Binding an exposed strand edge on a bacterial acetyltransferase

An exposed strand edge poses a problem of mixed chemistry. Its backbone needs hydrogen-bond partners in exchange for the water it loses, while the side chains around it range from oily to charged. The target here, a bacterial acetyltransferase, offered such an edge flanked by loops. All structures and binding effects described below were computed, and none was measured.

Target sequence: MIPKCGDNVFVGRSVEIKQWEKLSIGSNVSIHKQCYLDAGGGITIENDVSIAHQSSMISFEHAWDDAALPIRDNPVKYAPITIQSDVWIGCGCRILAGANIGSRAVVAAGAVVTKPVPPHTVVGGVPAKPIKSI

Starting minibinder: DGSDNDFIRIRREDGKIYIYVNFQGFQWKLEVTPEELKEVLILYQHDDEKFKELLEKLAKKNQ

Computed backbone of the complex, before any changes:
């Protein structure tokens, strides 16, 4: 499987990427050290994106709806993650399955993104919520 | 950012793929095919010794 990436893509030390064939990266993207990306449900990173160290993107999760089964035996639900252009993701962030981070958004360090992030917005916290427009 | 000394930067120039690599104090600029890029990225994640061997092999190929 040939990696799909644009020009000027930086990969720091100890970055782990799983399911490469379902990952697409644009141009001018930096993925800094110790980030973890699992593209099982698809990950698309557009252009001019910086992902600071120790952040994770996992494009699936276990369901927990079937009370008759241990959670680990519930089905895996896949949902794509999209990071639009001109986004900065702070260090230690958790980008969950199905997240769509709009263009020119900032995800403050340590945030857990569970819902779409509107464009031109700074979000932060656990769960991440809008802080300001930019 | 405050990245460590080690990294890979992927550049595309004139229809060719280059990698700029800082690894264990050494610096490389190597032209790679798409298949070689895949191998570089996989070994970079998992096997420092084989990664270094691959870089050396690619450097000789690029001579």
């Amino acid at each position: 499987m040939i990696p799909k990436c644009g020009d000027n893509v930086f990969v720091g030390r100890s970055v782990e990427i799983k399911q490469w064939e379902k990952l697409s990266i644009g141009s001018n993207v930096s993925i800094h050290k110790q980030c973890y990306l699992d593209a099982g449900g698809g990950i698309t990173i557009e252009n001019d994106v910086s992902i600071a160290h120790q952040s994770s993107m996992i494009s699936f999760e276990h369901a927990w709806d079937d009370a008759a089964l241990p959670i680990r035996d519930n089905p895996v639900k896949y949902a794509p993650i999209t990071i639009q252009s001109d986004v900065w993701i702070g260090c230690g962030c958790r980008i969950l399955a199905g997240a769509n981070i709009g263009s020119r958004a900032v995800v403050a360090a340590g945030a857990v993104v569970t819902k779409p992030v509107p464009p031109h917005t700074v979000v932060g916290g656990v769960p991440a919520k809008p802080i300001k427009s930019i | 950012d405050g990245s460590d000394n080690d990294f890979i930067r992927i550049r595309r120039e004139d229809g060719k793929i280059y990698i700029y690599v800082n690894f264990q104090g050494f610096q490389w600029k190597l032209e790679v095919t798409p298949e070689e890029l895949k191998e570089v990225l996989i070994l970079y994640q998992h096997d420092d010794e084989k990664f270094k061997e691959l870089l050396e092999k690619l450097a000789k190929k690029n001579q």

The binder's first strand paired with the target edge, I8 and I10 making backbone hydrogen bonds to target N8, V9 and V11. Its first helix lay against the target's N-terminal residues and the stretch from target V11 to W20. Each mutant was made from the template, meaning the best design so far, and every replacement was in the binder.

The first mutant, F7→R, replaced a strand residue that rested on target F10. It was predicted to underperform the template. Arginine still lay against target F10, but a flexible, charged chain was probably a poorer partner for that ring than another ring had been.

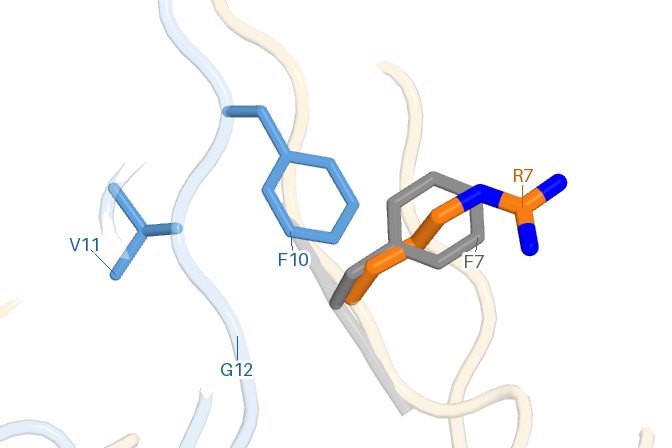
F7→R beside target F10, V11 and G12, with the old side chain gray, the new one orange and target residues blue. Throughout, dashed lines are the polar contacts of just the one model drawn; the text follows the consensus of the predictions, so the two can differ.

K38→L/Y44→F altered the first helix, where K38 touched target M1 and P3, and Y44 lay over target G12 and R13 while hydrogen-bonding to the nearby backbone. Against the template, predicted binding was stronger, and both replacements were carried forward. L38 reached target W20, while F44 kept the packing and bonded to target R13 through its own backbone. Leucine against an indole plausibly helped, although neither replacement was tested alone.

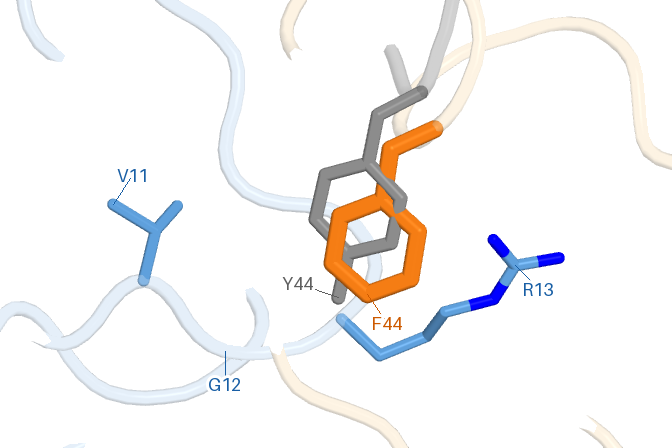
Y44→F beside target V11, G12 and R13.

P34→A changed a helix residue that contacted target I2. In a word, the predicted effect was neutral, and the template kept proline. Alanine touched target I2 too, suggesting that a small nonpolar side chain sufficed.

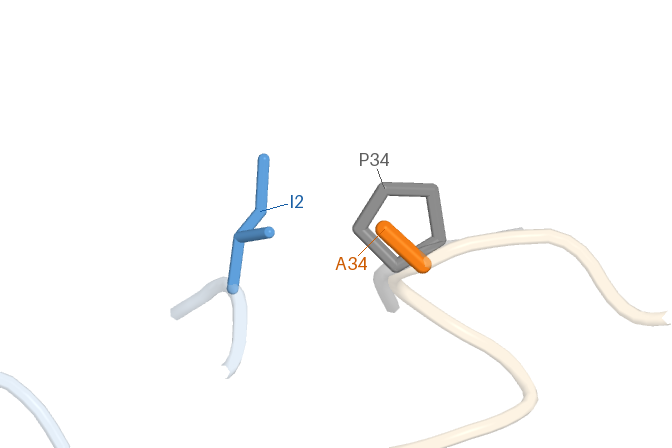
P34→A beside target I2.

F7→I/L41→Y changed the partner of target F10 and a helix leucine lying against target V11 and W20. The pair seemed to hurt modelled binding badly. I7 still met target F10, whereas Y41 traded the leucine's contacts for packing on target I17 and hydrogen bonds to the target backbone at V15 and I17. Losing either the ring at 7 or the nonpolar fit at 41 could have been responsible.

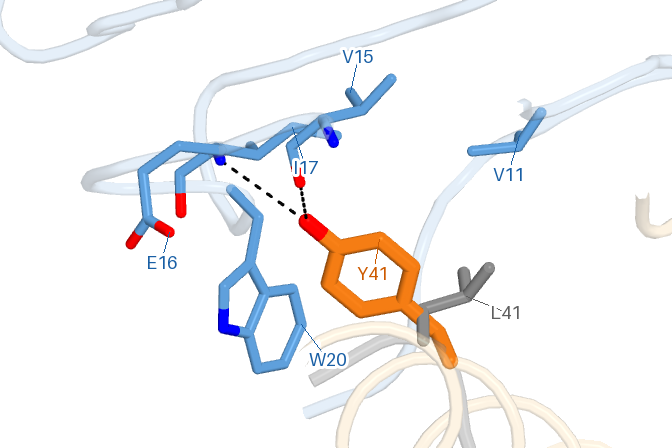
L41→Y among target V11, V15, E16, I17 and W20.

P34→W/Q45→W replaced the proline beside target I2 and a glutamine that touched target V15 and E16, hydrogen-bonding to the former's backbone. Predicted affinity fell far below the template's. Yet the old contacts survived, W34 added target C5, and W45 added target I17 and W20. The contacts did not explain the loss, though the bulky rings may have been hard to accommodate.

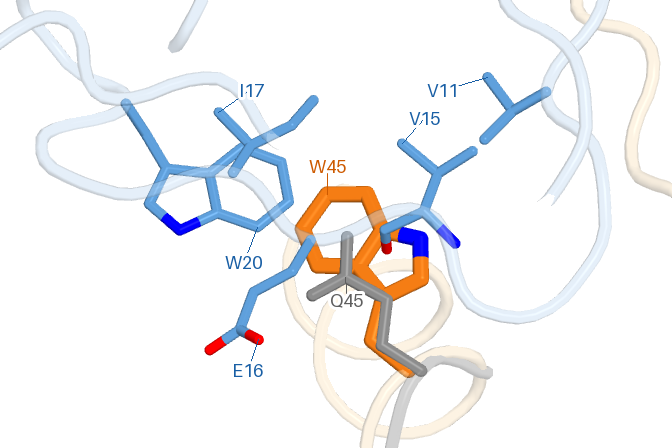
Q45→W among target V11, V15, E16, I17 and W20.

N22→Q lengthened a second-strand residue with no lasting target contact. This mutant was predicted to outbind the template and took its place. Q22 also stayed off the target, while L38 picked up target M1 and Q45 let go of target E16. Any benefit was presumably indirect, perhaps because glutamine suits a strand better than asparagine does.

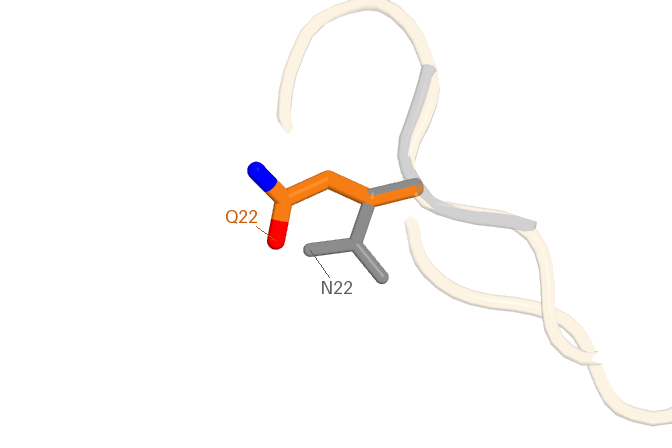
N22→Q, with no target residue near enough to draw.

In R12→N/F23→Y, the arginine had lain along target G6 and D7 and hydrogen-bonded to the target backbone from C5 to D7, while F23 only grazed target R13. Compared with the template, computed binding was weaker. N12 kept bonds to target G6 and D7 but lost the packing and the bond to target C5, and Y23 remained marginal. Asparagine's shorter reach was a likely cause, though it was not isolated.

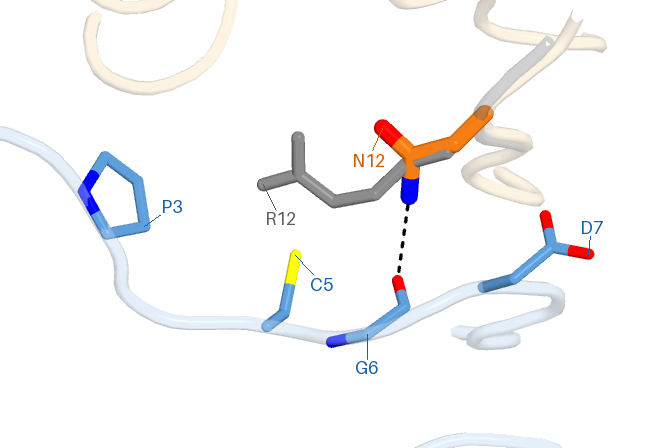
R12→N beside target P3, C5, G6 and D7.

E53→A removed a charge from the second helix, at a position without persistent target contact. The prediction, in a word, was neutral, so E53 stayed. Alanine made no steady contact either, as suited a position outside the interface.

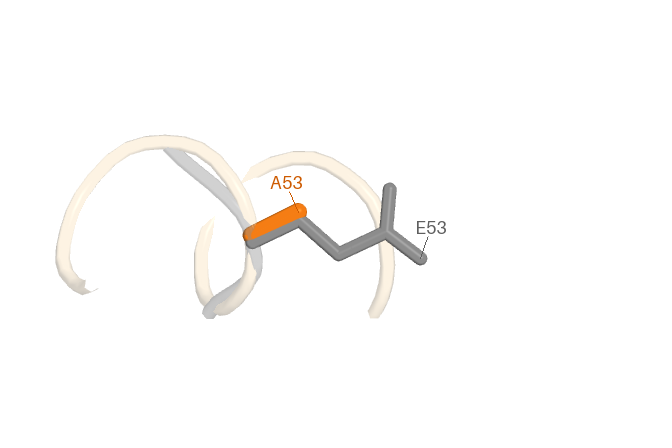
E53→A, with no target residue in drawing range.

I10→M/Q45→Y replaced the strand isoleucine seated on target C5 and V9, and the glutamine that now hydrogen-bonded to the target backbone at G12, S14 and V15. The change appeared to damage predicted binding severely. No reliable bound arrangement emerged, so new contacts could not be read, nor the blame divided.

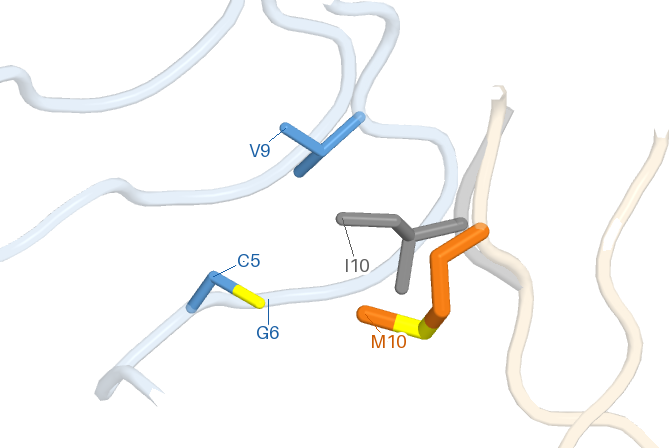
I10→M near target C5, G6 and V9.

F44→W enlarged the ring covering target G12 and R13. Expected affinity decreased relative to the template. Tryptophan kept those contacts and added a hydrogen bond to the backbone of target G12, but neighbouring Q45 shifted from target V15 toward E16 and I17. The larger ring may have disturbed how the helix sat.

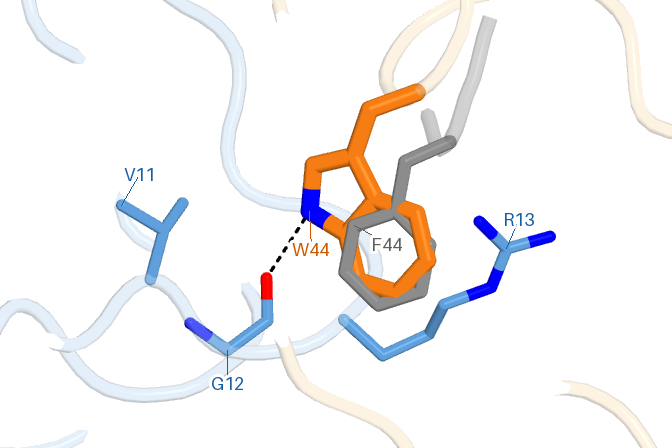
F44→W beside target V11, G12 and R13.

D6→S/F23→L changed a loop aspartate that paired backbone to backbone with target R13, and the phenylalanine that brushed the same arginine. The mutant fell short of the template in predicted binding. S6 kept the bond and added packing, L23 remained peripheral, and Q45 again left target V15. Removing a negative charge near arginine may have mattered, as may losing the ring at 23.

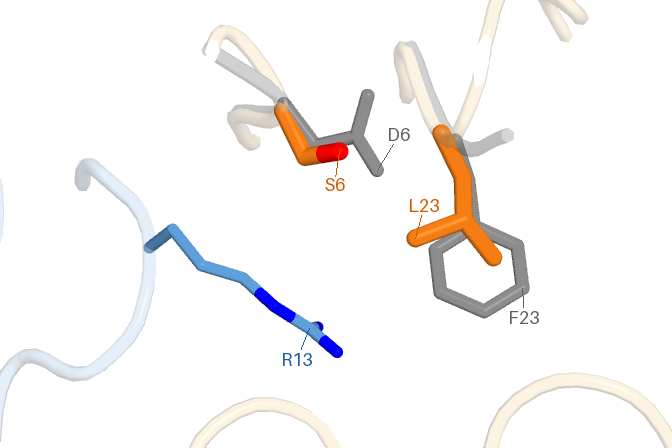
D6→S/F23→L around target R13.

I10→H/F44→Y put more polar side chains at the positions facing target C5 and V9, and target G12 and R13, respectively. Beside the template, modelled binding was far weaker. The binder could not be placed with confidence. Histidine probably suited the nonpolar patch poorly, but the restored hydroxyl at 44 could also have contributed.

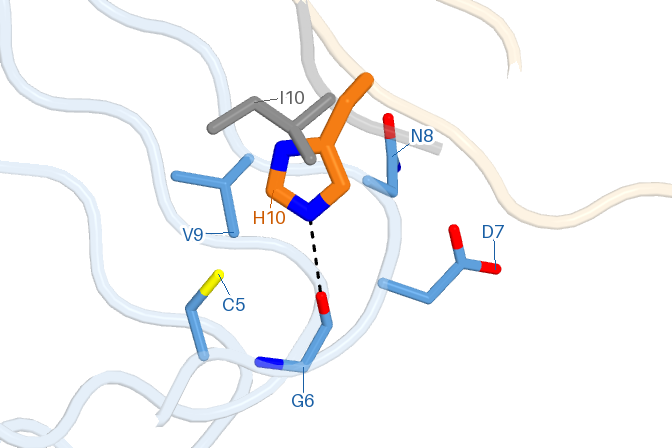
I10→H near target C5, G6, D7, N8 and V9.

Q45→I removed the amide that bonded to the backbone of target G12, S14 and V15. The word for this prediction was worse. Isoleucine lay against target V15, E16 and W20 but made no hydrogen bonds, suggesting that nonpolar contact could not repay the loss of a partner for those backbone groups.

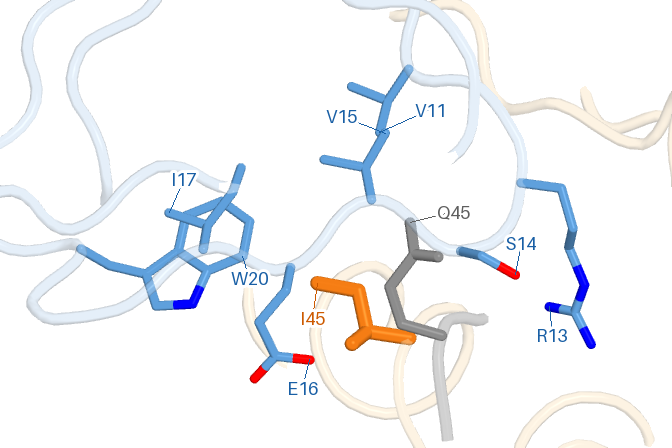
Q45→I among target S14, V15, E16, I17 and W20.

L37→Y/F44→H changed the helix residues resting on target P3 and on target G12 and R13. Together they seemed to hurt computed binding greatly. Y37 still met target P3, but H44 only skimmed the target, and L41 lost target W20. A smaller, polar ring at 44 or extra bulk at 37 may have loosened the helix's fit.

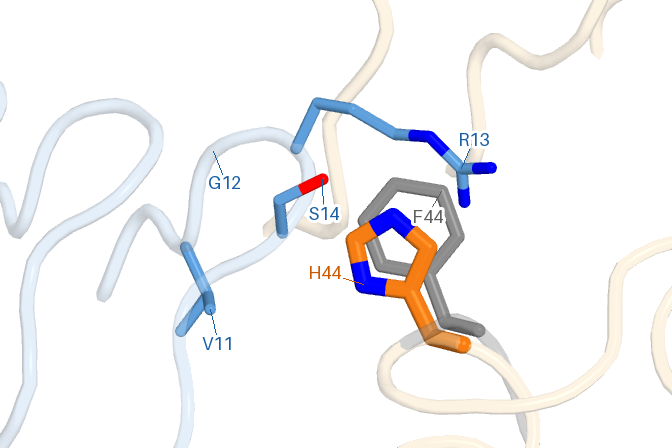
F44→H beside target V11, G12, R13 and S14.

I10→F placed a ring where isoleucine had fitted against target C5 and V9. Predicted affinity dropped steeply from the template's. The phenylalanine retained that packing and the backbone pairing, but binder R11 lost its salt bridge to target D7, and R12 its packing on target G6 and D7. Hydrophobicity alone was apparently insufficient, and the site seemed to need isoleucine's compact, branched shape.

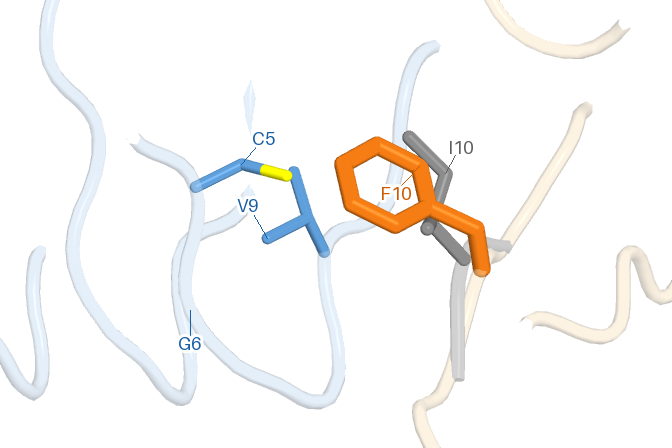
I10→F beside target C5, G6 and V9.

N5→L/I42→A replaced residues in glancing contact with target K33 and W20, respectively. The mutant was predicted to bind less well than the template. Neither new side chain held a steady contact. Such faint changes explained little, and effects on the binder's own fold were also possible.

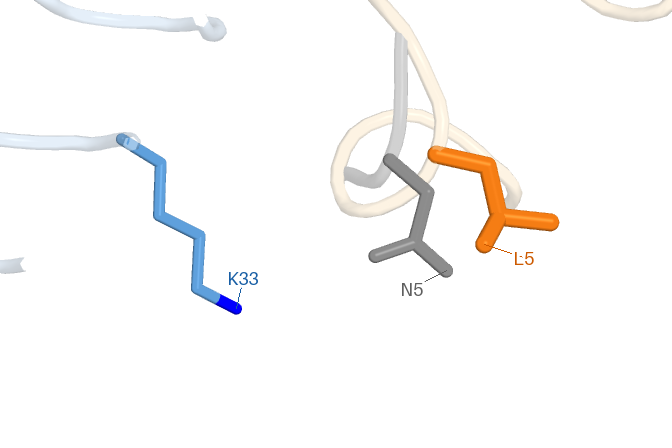
N5→L near target K33.

R9→K/Q45→H changed an arginine that hydrogen-bonded to target N8 and lay on target F10, along with the backbone-binding glutamine. Set against the template, predicted binding was much weaker. K9 scarcely reached the target strand, H45 touched target S14, V15 and E16 without hydrogen bonds, and R12 lost its bond to target G6. Polar losses at separate parts of the interface probably added up.

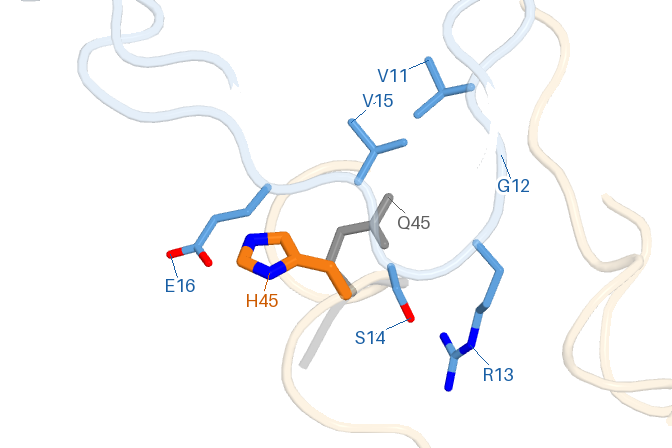
Q45→H among target G12, S14, V15 and E16.

D48→W replaced a second-helix aspartate that formed a salt bridge with target R13. Neutral best summed up the prediction, and D48 was retained. Tryptophan leaned on target R13 while binder D6 took up a salt bridge to it, which may have compensated.

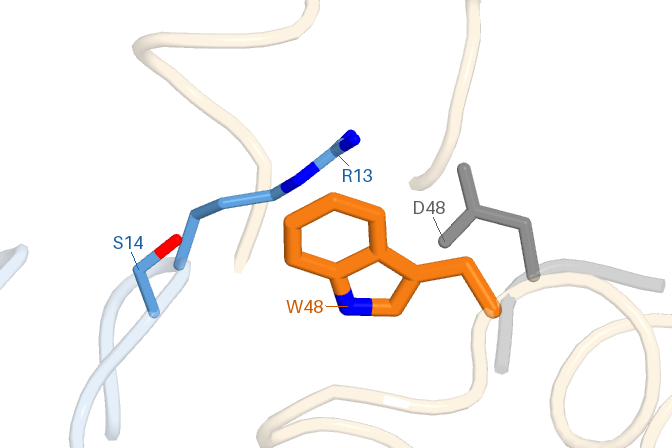
D48→W beside target R13 and S14.

F26→E put a charge on the third strand, where phenylalanine had no sustained target contact. The change seemed to help predicted binding, and it was kept. E26 made no steady contact either, so the interface offered no explanation. Better solvation of the binder's surface or longer-range electrostatics were possibilities.

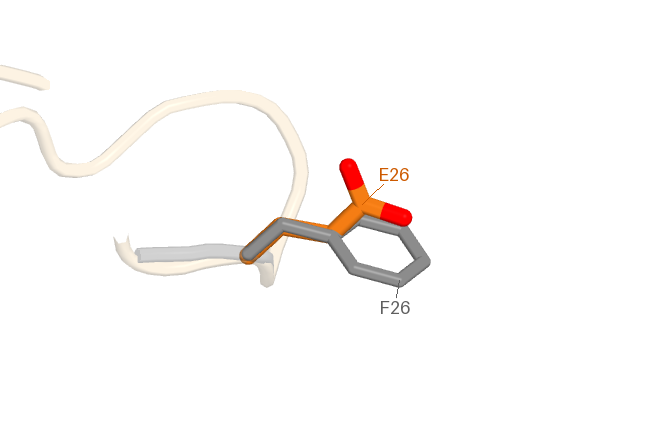
F26→E, with no target residue close enough to show.

The best design overall carried N22→Q/F26→E/K38→L/Y44→F. It had a confidently modelled interface and was predicted to bind far better than the starting design.

Its sequence: DGSDNDFIRIRREDGKIYIYVQFQGEQWKLEVTPEELLEVLILFQHDDEKFKELLEKLAKKNQ

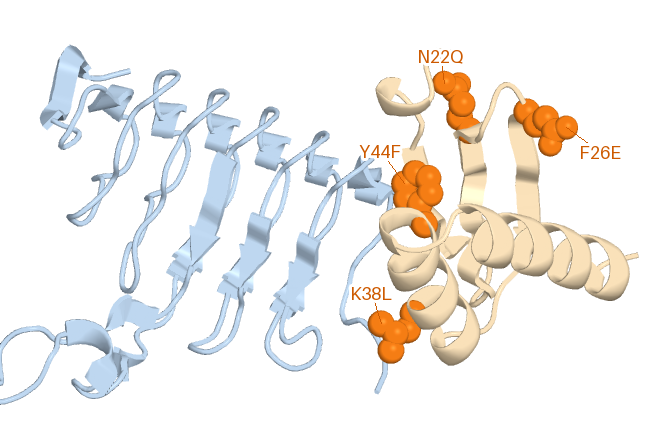
The final complex, with the target pale blue, the binder pale orange and side chains differing from the start as orange spheres.

For this target, the predictions favored a binder strand paired to the exposed edge through I8 and I10, with isoleucine at 10 fitting target C5 and V9. They preferred phenylalanine at 7 against target F10, and the best design kept arginines at 9, 11 and 12 along target C5 to N8. On the helix they favored leucines at 37, 38 and 41 over target M1, P3 and W20, phenylalanine at 44 against target R13, and glutamine at 45 to bond with the target backbone. The evidence for the leucines and for R9 and R12 came only from paired replacements, and R11 was never varied.

Away from the interface, the predictions favored Q22 and E26, and they tolerated alanine at 34 or 53 and tryptophan at 48. The things to avoid were an aromatic ring at 10, arginine at 7, an oversized ring at 44, and trading the hydrogen bonds of Q45 for nonpolar bulk.